Student: The target is a DUF2147 domain-containing protein from Aquiflexum: MKTLTMISIFLLSSISLKAQESILGHWNTGQENTVIEIKETDGKMEGRIISSDHPKAPLGKLILKELRREENLLKGKLYSPKFDKWFDASFSQQSNDCEVTIKVGWVERKVNWTKLQ

The starting design is a 93-residue minibinder: QSEELREELREMIKPLEEGLDILALMLREKQKKQAQAAAAEAKKKGKKGPKGPEPEEDEDDWFDWFSEDFFRALVETAIEKKRELLELLAELA

Predicted complex (target, then binder):
């Protein structure tokens, strides 16, 4: 009985580890092959565009800030260069996919980011 | 019942104001670009001072998270929610 209990704890720990994937890293946004890097600097998680097929992409610009966990979701602010404005966004990561939800009034924009290896 | 209807009205008005704020920003940006283009045209005719930063060019092609369809949907949704609000107000009268 004790051996079966130890095996169960090990299996649960393995499952939890897989479900606890970090948002840090490189993400393809699916728009113009634009890739952002989310990294922690001075205790802050921030995201910057590092590459894109769009000729006017603001490479190196901060576009994701104030990442924080709220109500079991990761939330932050996502910059729109077109409007020069920060929008509230939420992030729901599942493995190497992240559903990003941007809400303006009653309309939501949902996009999927894919983590690069 | 009446209290629930009042709360429903509040919940409808807040997102409407948020959507209208973004639409106001879109209009202001368009007016700013038009004014900058007019100023650049005037300077081209006068050639009074070529120094200073050149007006922004090609801003229409900036990368963004939103599509034109999204902004069309925002406008359409705002109109629909306004209509729903007016219908609820009529029910209260």
């Amino acid at each position: 009985m004790k051996t079966l209990t130890m095996i169960s704890i090990f299996l649960l720990s393995s499952i939890s580890l897989k479900a606890q994937e970090s948002i840090l890293g490189h993400w393809n946004t699916g728009q113009e092959n634009t890739v952002i890097e989310i990294k922690e600097t001075d205790g802050k998680m921030e995201g910057r565009i590092i590459s894109s097929d769009h000729p006017k992409a603001p490479l190196g610009k901060l576009i994701l800030k104030e990442l924080r966990r709220e109500e079991n979701l990761l939330k932050g602010k996502l910059y729109s260069p077109k409007f020069d404005k920060w929008f509230d966004a939420s992030f729901s990561q599942q493995s190497n996919d992240c559903e990003v939800t941007i809400k303006v009034g009653w309309v939501e924009r949902k996009v999927n980011w894919t983590k690069l290896q | 019942q009446s209290e629930e209807l009042r709360e429903e009205l509040r919940e409808m008005i807040k997102p409407l104001e948020e959507g209208l704020d973004i639409l106001a920003l879109m209009l202001r940006e368009k007016q700013k670009k038009q004014a900058q283009a007019a100023a650049a045209e005037a300077k081209k005719k006068g050639k009074k001072g070529p120094k200073g930063p050149e007006p922004e060019e090609d801003e229409d092609d900036w990368f963004d998270w939103f599509s034109e369809d999204f902004f069309r949907a925002l406008v359409e949704t705002a109109i629909e929610k306004k209509r729903e609000l007016l219908e609820l107000l009529a029910e209260l009268a």

How does it sit on the target?

Tutor: It has two helices joined by a long loop, and the prediction cannot place it reliably. Every structure and binding outcome here is computed rather than measured.

Student: What does I13T+D61E+D64E do to the binder?

Tutor: Computed binding stays about level. Position 13 in the first helix turns polar, and two loop acids lengthen but keep their charge. The placement remains uncertain.

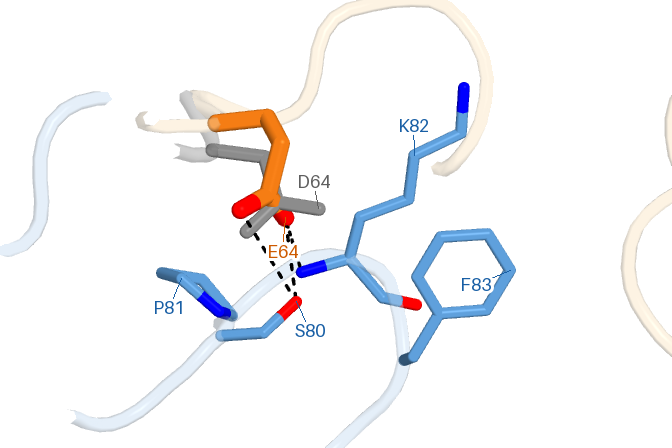
D64E is shown with the old side chain gray, the new one orange, and target Ser80, Pro81, Lys82 and Phe83 blue. Dashes in these pictures mark polar contacts in a single prediction; some don't hold up in repeat predictions, and the text doesn't count them.

Student: And D64V+F71Q?

Tutor: That is predicted to impair binding. The loop trades an acid for a branched hydrophobe and the second helix loses an aromatic ring, but there are no dependable contacts to explain the drop.

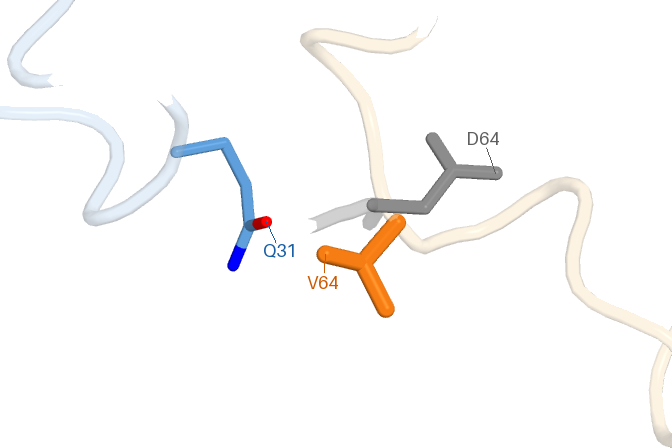
D64V appears near target Gln31, with the old binder laid onto the new pose.

Student: What about P15N+T77L?

Tutor: Predicted binding hardly moves. Removing a proline from the first helix and adding leucine to the second should both suit helical structure, yet no clear interface forms.

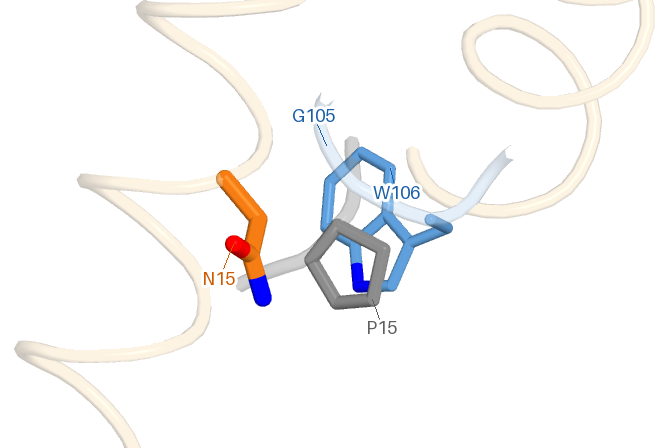
P15N is shown with target Gly105 and Trp106.

Student: How does I13E+L25G fare?

Tutor: Computed binding is much the same. The first helix exchanges two hydrophobic residues for an acid and a flexible glycine, and the pose stays unresolved.

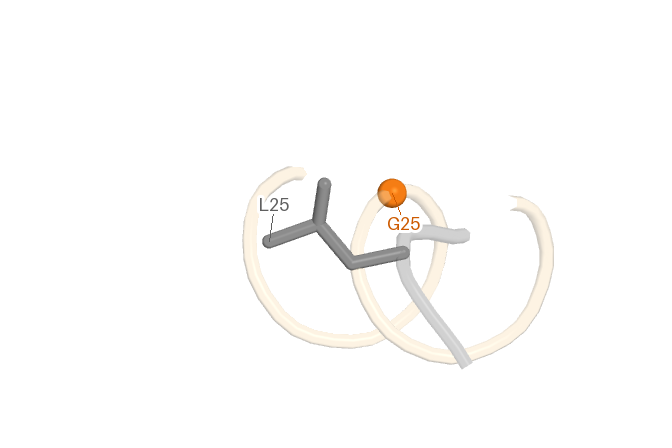
L25G is shown with the old binder overlaid on the new pose and no target residue close enough to draw.

Student: And E54A+W62F+D64N?

Tutor: There is no real change in predicted binding. The loop sheds two negative charges and gets a smaller ring at 62, without settling on the target.

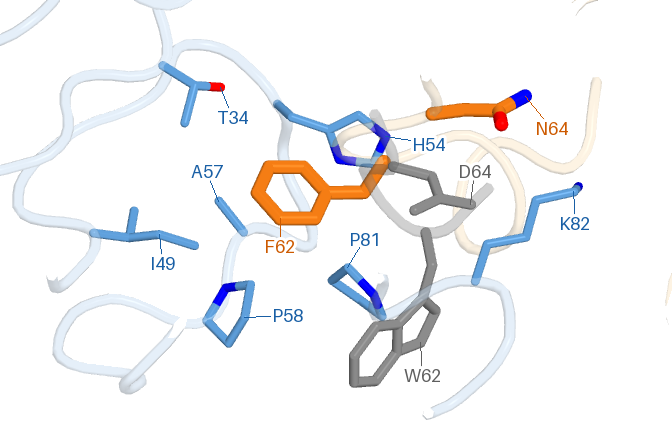
W62F+D64N appears with target residues including Ile49, His54 and Pro81.

Student: What happens with P15K+W62F+W65R?

Tutor: Computed binding goes down. The binder gains two positive charges and loses both loop tryptophans. With the pose uncertain, the cause is too.

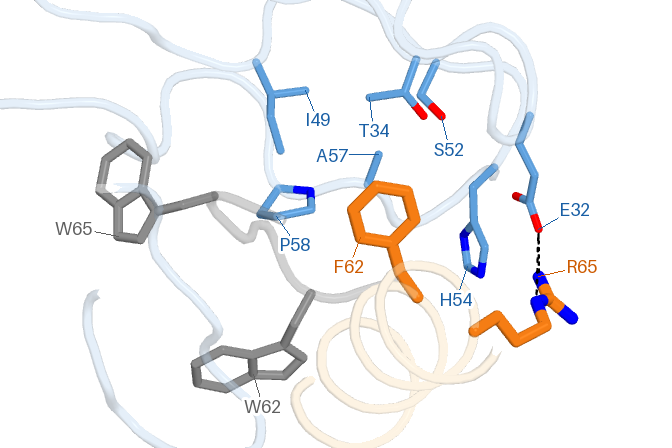
W65R+W62F is shown near target Glu32, Ile49 and His54, with the old binder overlaid on the new pose.

Student: And M12Y+F71Y?

Tutor: Predicted binding holds steady. Each helix receives a tyrosine, a ring tipped with a hydroxyl, but neither has a reliable partner.

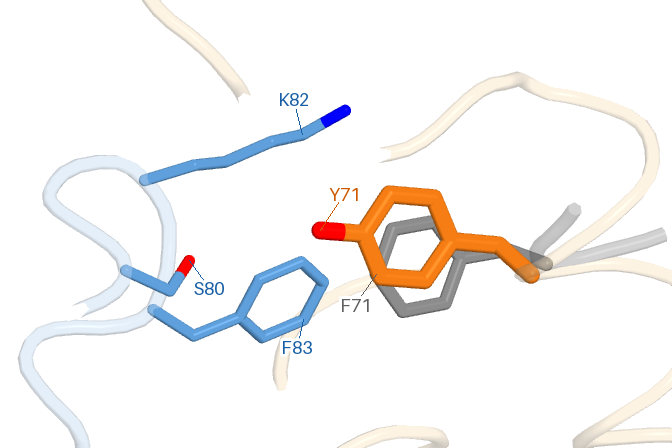
F71Y appears with target Ser80, Lys82 and Phe83.

Student: What about L16F+L25Q+F71L?

Tutor: It makes little difference to computed binding. The first helix gains a ring and a polar amide, the second loses a ring, and the docking remains doubtful.

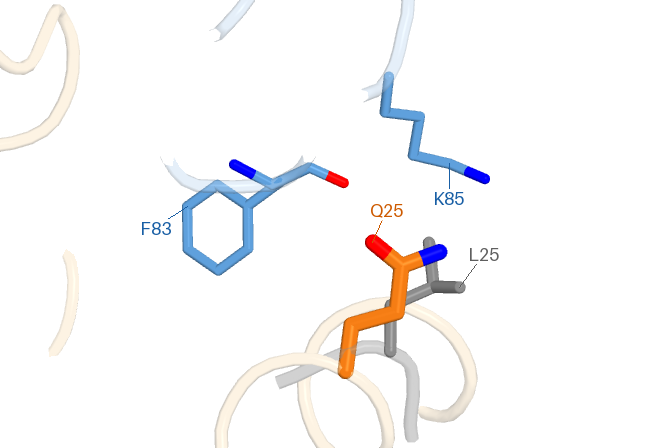
L25Q is shown with target Phe83 and Lys85.

Student: How about M12K+D58E+F63R?

Tutor: Computed binding is again level. Positive charges replace hydrophobes in the first helix and loop, and a loop acid lengthens, with no trustworthy pose. The start is still the best design so far.

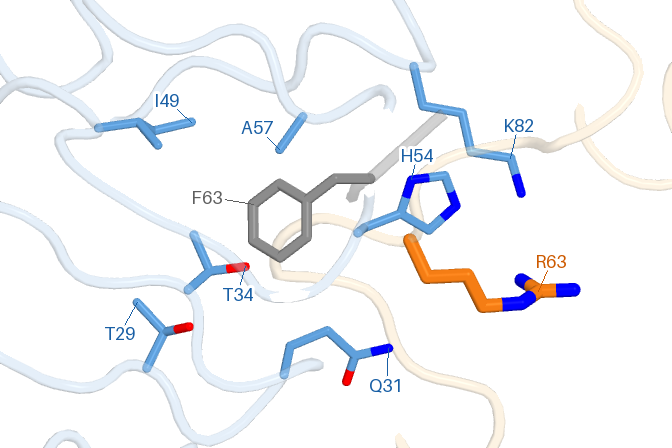
F63R appears with target residues including Thr29, Gln31 and Thr34.

Student: What does P55E+D64N+W65F do?

Tutor: It is predicted to improve binding, and the binder now has a definite pose. In its loop, Phe65 rests against target Leu78, Tyr79, Ser80, Phe87 and Ile102 and makes a backbone hydrogen bond to Arg109. Binder Asn64 only grazes target Gln31 and Lys82, and Glu55 has no lasting partner. Phenylalanine may fit this largely hydrophobic strand surface better than bulky tryptophan, though no design isolates that swap. All three carry forward.

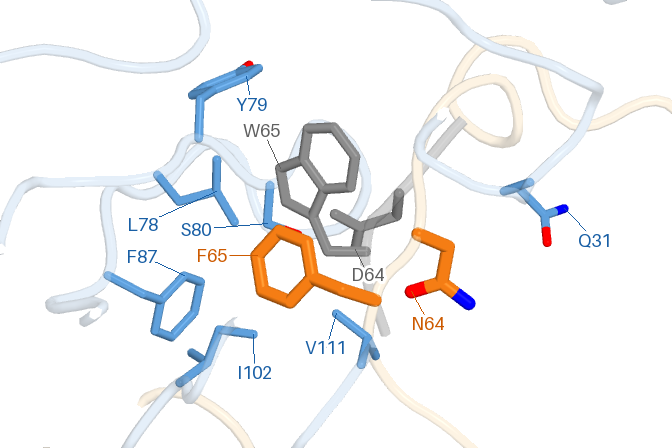
W65F+D64N is shown with target residues including Gln31, Leu78, Phe87 and Ile102.

Student: On that background, what about F70Y+F71Y?

Tutor: Computed binding goes down, and the pose becomes uncertain again. In the second helix, Phe70 otherwise lies on target Val104, Val107, Glu108 and Arg109, while Phe71 brushes target Phe83. Burying a hydroxyl beside the valines may be costly, but either swap could be responsible. Both phenylalanines stay.

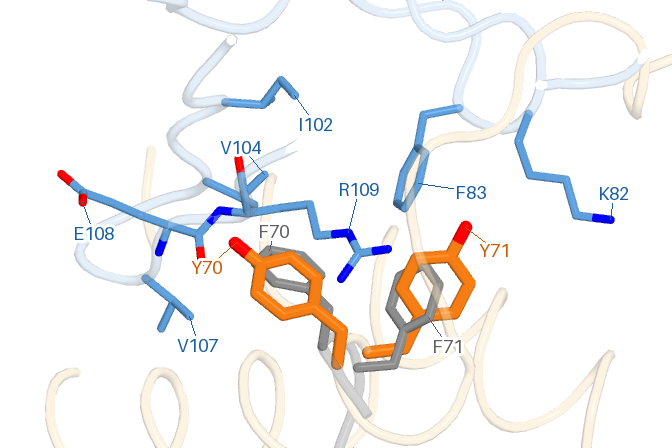
F70Y+F71Y appears with target residues including Phe83, Val104 and Val107.

Student: And D60P+F66W+L74F?

Tutor: Predicted binding roughly matches the best design so far, so these are not kept. Binder Pro60 adds target His54 and Lys56 to its position's Pro81 contact, and Phe74 adds Trp106 to Val104 and Val107. Binder Glu29 also gains a salt bridge to target Lys82. However, Trp66 loses Phe66's hold on target Phe83, Phe87, Ile102 and Val104, and some first-helix packing disappears. Gains and losses plausibly cancel.

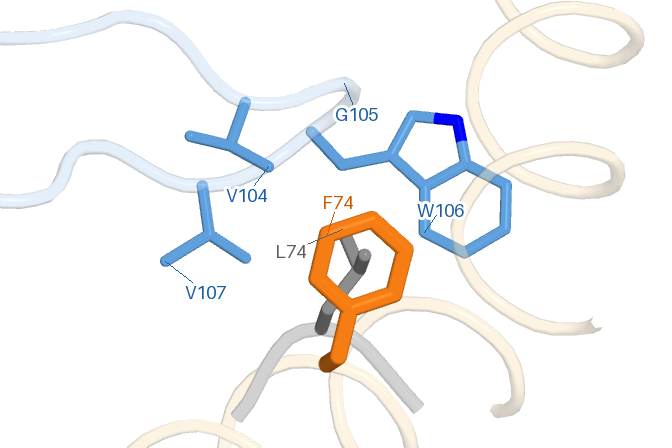
L74F is shown with target Val104, Gly105, Trp106 and Val107.

Student: What happens with P15K+E29W?

Tutor: Computed binding goes up sharply, and both first-helix swaps carry forward. Trp29 lies against target Lys82, whereas Glu29 has no stable contact. Lys15 retains proline's contacts with target Gly105 and Trp106, despite the like charge of target Lys103 nearby. Binder Glu18 gains a hydrogen bond to the Gly105 backbone, and Ser67 gains one to target Arg109.

Removing proline may regularize the helix, and tryptophan's broad ring suits lysine's long side chain, but their shares cannot be separated. The earlier designs replacing Pro15 show no gain, so any benefit seems to depend on context.

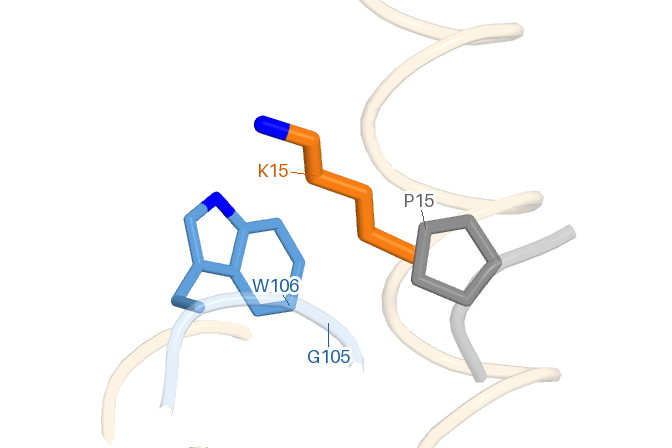
P15K appears beside target Gly105 and Trp106.

Student: How does E59F+N64Q+S67Y fare?

Tutor: It is predicted to impair binding severely. Unlike the glutamate it replaces, Phe59 engages the target, around Ile49, His54, Pro58 and Pro81, and the pose shifts. Tyr67 loses serine's hydrogen bond to target Arg109, while position 64 stays marginal. Binder Trp62 already uses much of that patch in the best design so far, so the new ring may compete with it. New contacts need not mean a better interface.

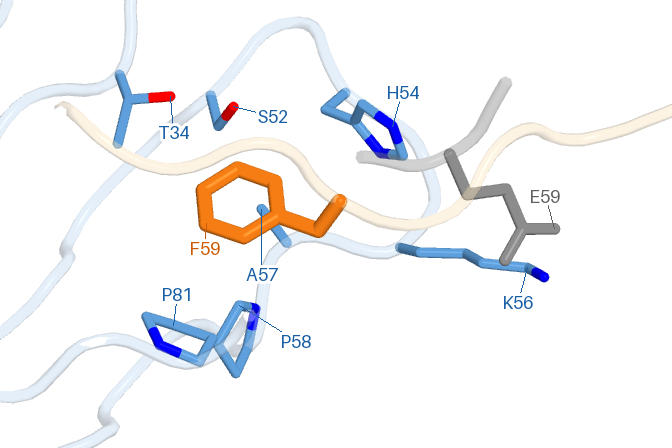
E59F is shown near target His54, Lys56, Pro58 and Pro81, with the old binder overlaid on the new pose.

Student: What about D58S+W62F?

Tutor: Computed binding goes down, so the pair is dropped. Ser58 lacks Asp58's backbone hydrogen bond to target His54. Phe62 still meets target Ile49, His54, Ala57 and Pro58, but loses tryptophan's reach to Lys61, Ile63, Tyr79 and Pro81, along with the backbone hydrogen bond to Thr34. Together, these losses may loosen the loop.

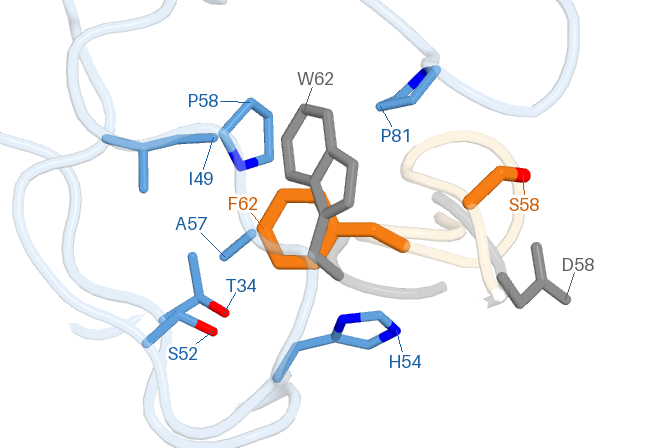
W62F+D58S appears with target residues including Thr34, Ile49 and His54.

Student: And I22L+D60A+W62F?

Tutor: This design is predicted to improve binding and becomes the best design so far. In the first helix, Leu22 keeps contact with target Phe87 and Val104 and exchanges Lys85 for Phe83, a more hydrophobic partner. Ala60 gives up aspartate's contacts with target Pro81 and Lys82. Here Phe62 preserves both the Thr34 hydrogen bond and the Pro81 contact. Since W62F accompanies both a fall and a rise, its companion swaps probably decide the direction.

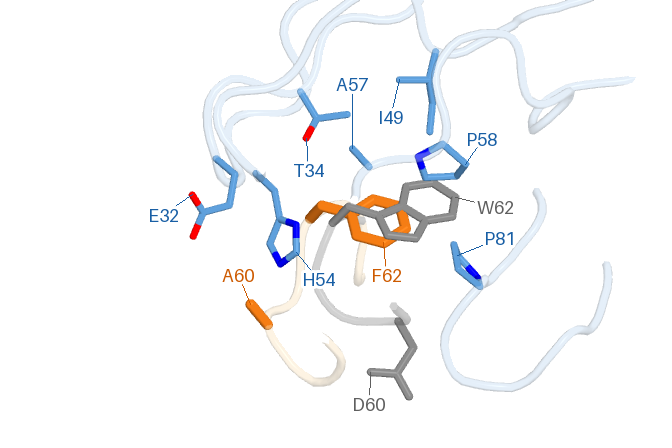
W62F+D60A is shown with target residues including Thr34, His54 and Pro81.

Student: What does E59D+F63L+S67D do?

Tutor: Computed binding is essentially unchanged, and the swaps are not kept. Binder Asp67 turns a glancing contact with target Arg109 into a salt bridge. The smaller Leu63 holds target Thr29, Ile63 and Pro81 but no longer reaches Leu78 or Trp113, and binder Phe65 loses target Phe87. Position 59 remains unengaged. The charge pair may offset the lost packing.

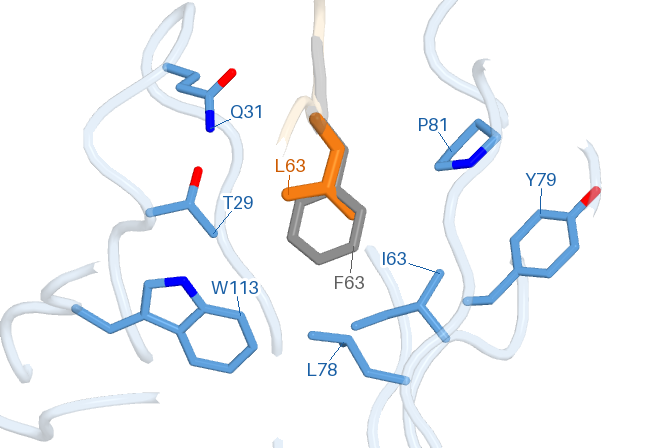
F63L appears with target residues including Thr29, Ile63, Leu78 and Trp113.

Student: Which design is best overall?

Tutor: The one carrying P15K+I22L+E29W+P55E+D60A+W62F+D64N+W65F, whose computed binding is far above the start's: QSEELREELREMIKKLEEGLDLLALMLRWKQKKQAQAAAAEAKKKGKKGPKGPEEEEDEADFFNFFSEDFFRALVETAIEKKRELLELLAELA

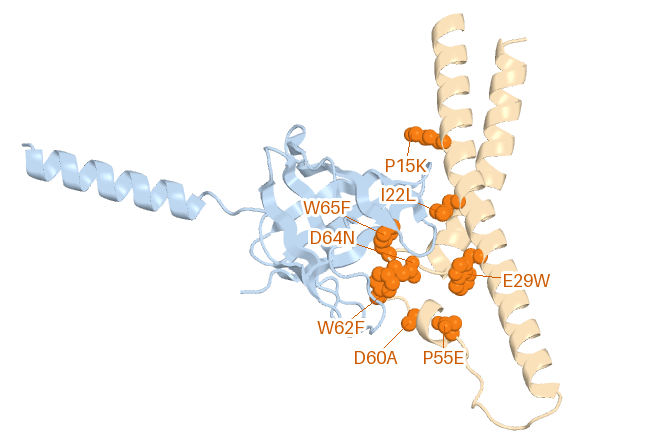
The final complex shows the target in pale blue and the binder in pale orange, with side chains that differ from the start as orange spheres.

Student: So what does this target want from a binder?

Tutor: The predictions favor an aromatic loop supported by hydrophobic helix faces. In the loop, Phe62 covers target Ile49, His54 and Pro58, Phe63 reaches Leu78 and Trp113, and Phe65 and Phe66 share Phe87 and Ile102. Backbone hydrogen bonds tie binder positions 62, 64 and 65 to target Thr34, Gln31 and Arg109.

From the helices, Leu22, Leu25, Met26 and Phe71 gather around target Phe83, while Trp29 offers a broad ring to Lys82. Binder Met12, Lys15, Leu16, Thr77 and Lys81 surround target Trp106, Glu18 accepts a hydrogen bond from Gly105, and binder Phe70, Ala73 and Leu74 cover target Val107.

The predictions lean toward phenylalanine over tryptophan at 65 and 66, and away from proline at 15. They discourage tyrosines at 70 and 71 together, extra rings at 59 and 67, and giving up Asp58 while shrinking the ring at 62. Each preference comes from combined swaps, so it remains an inference for any single position.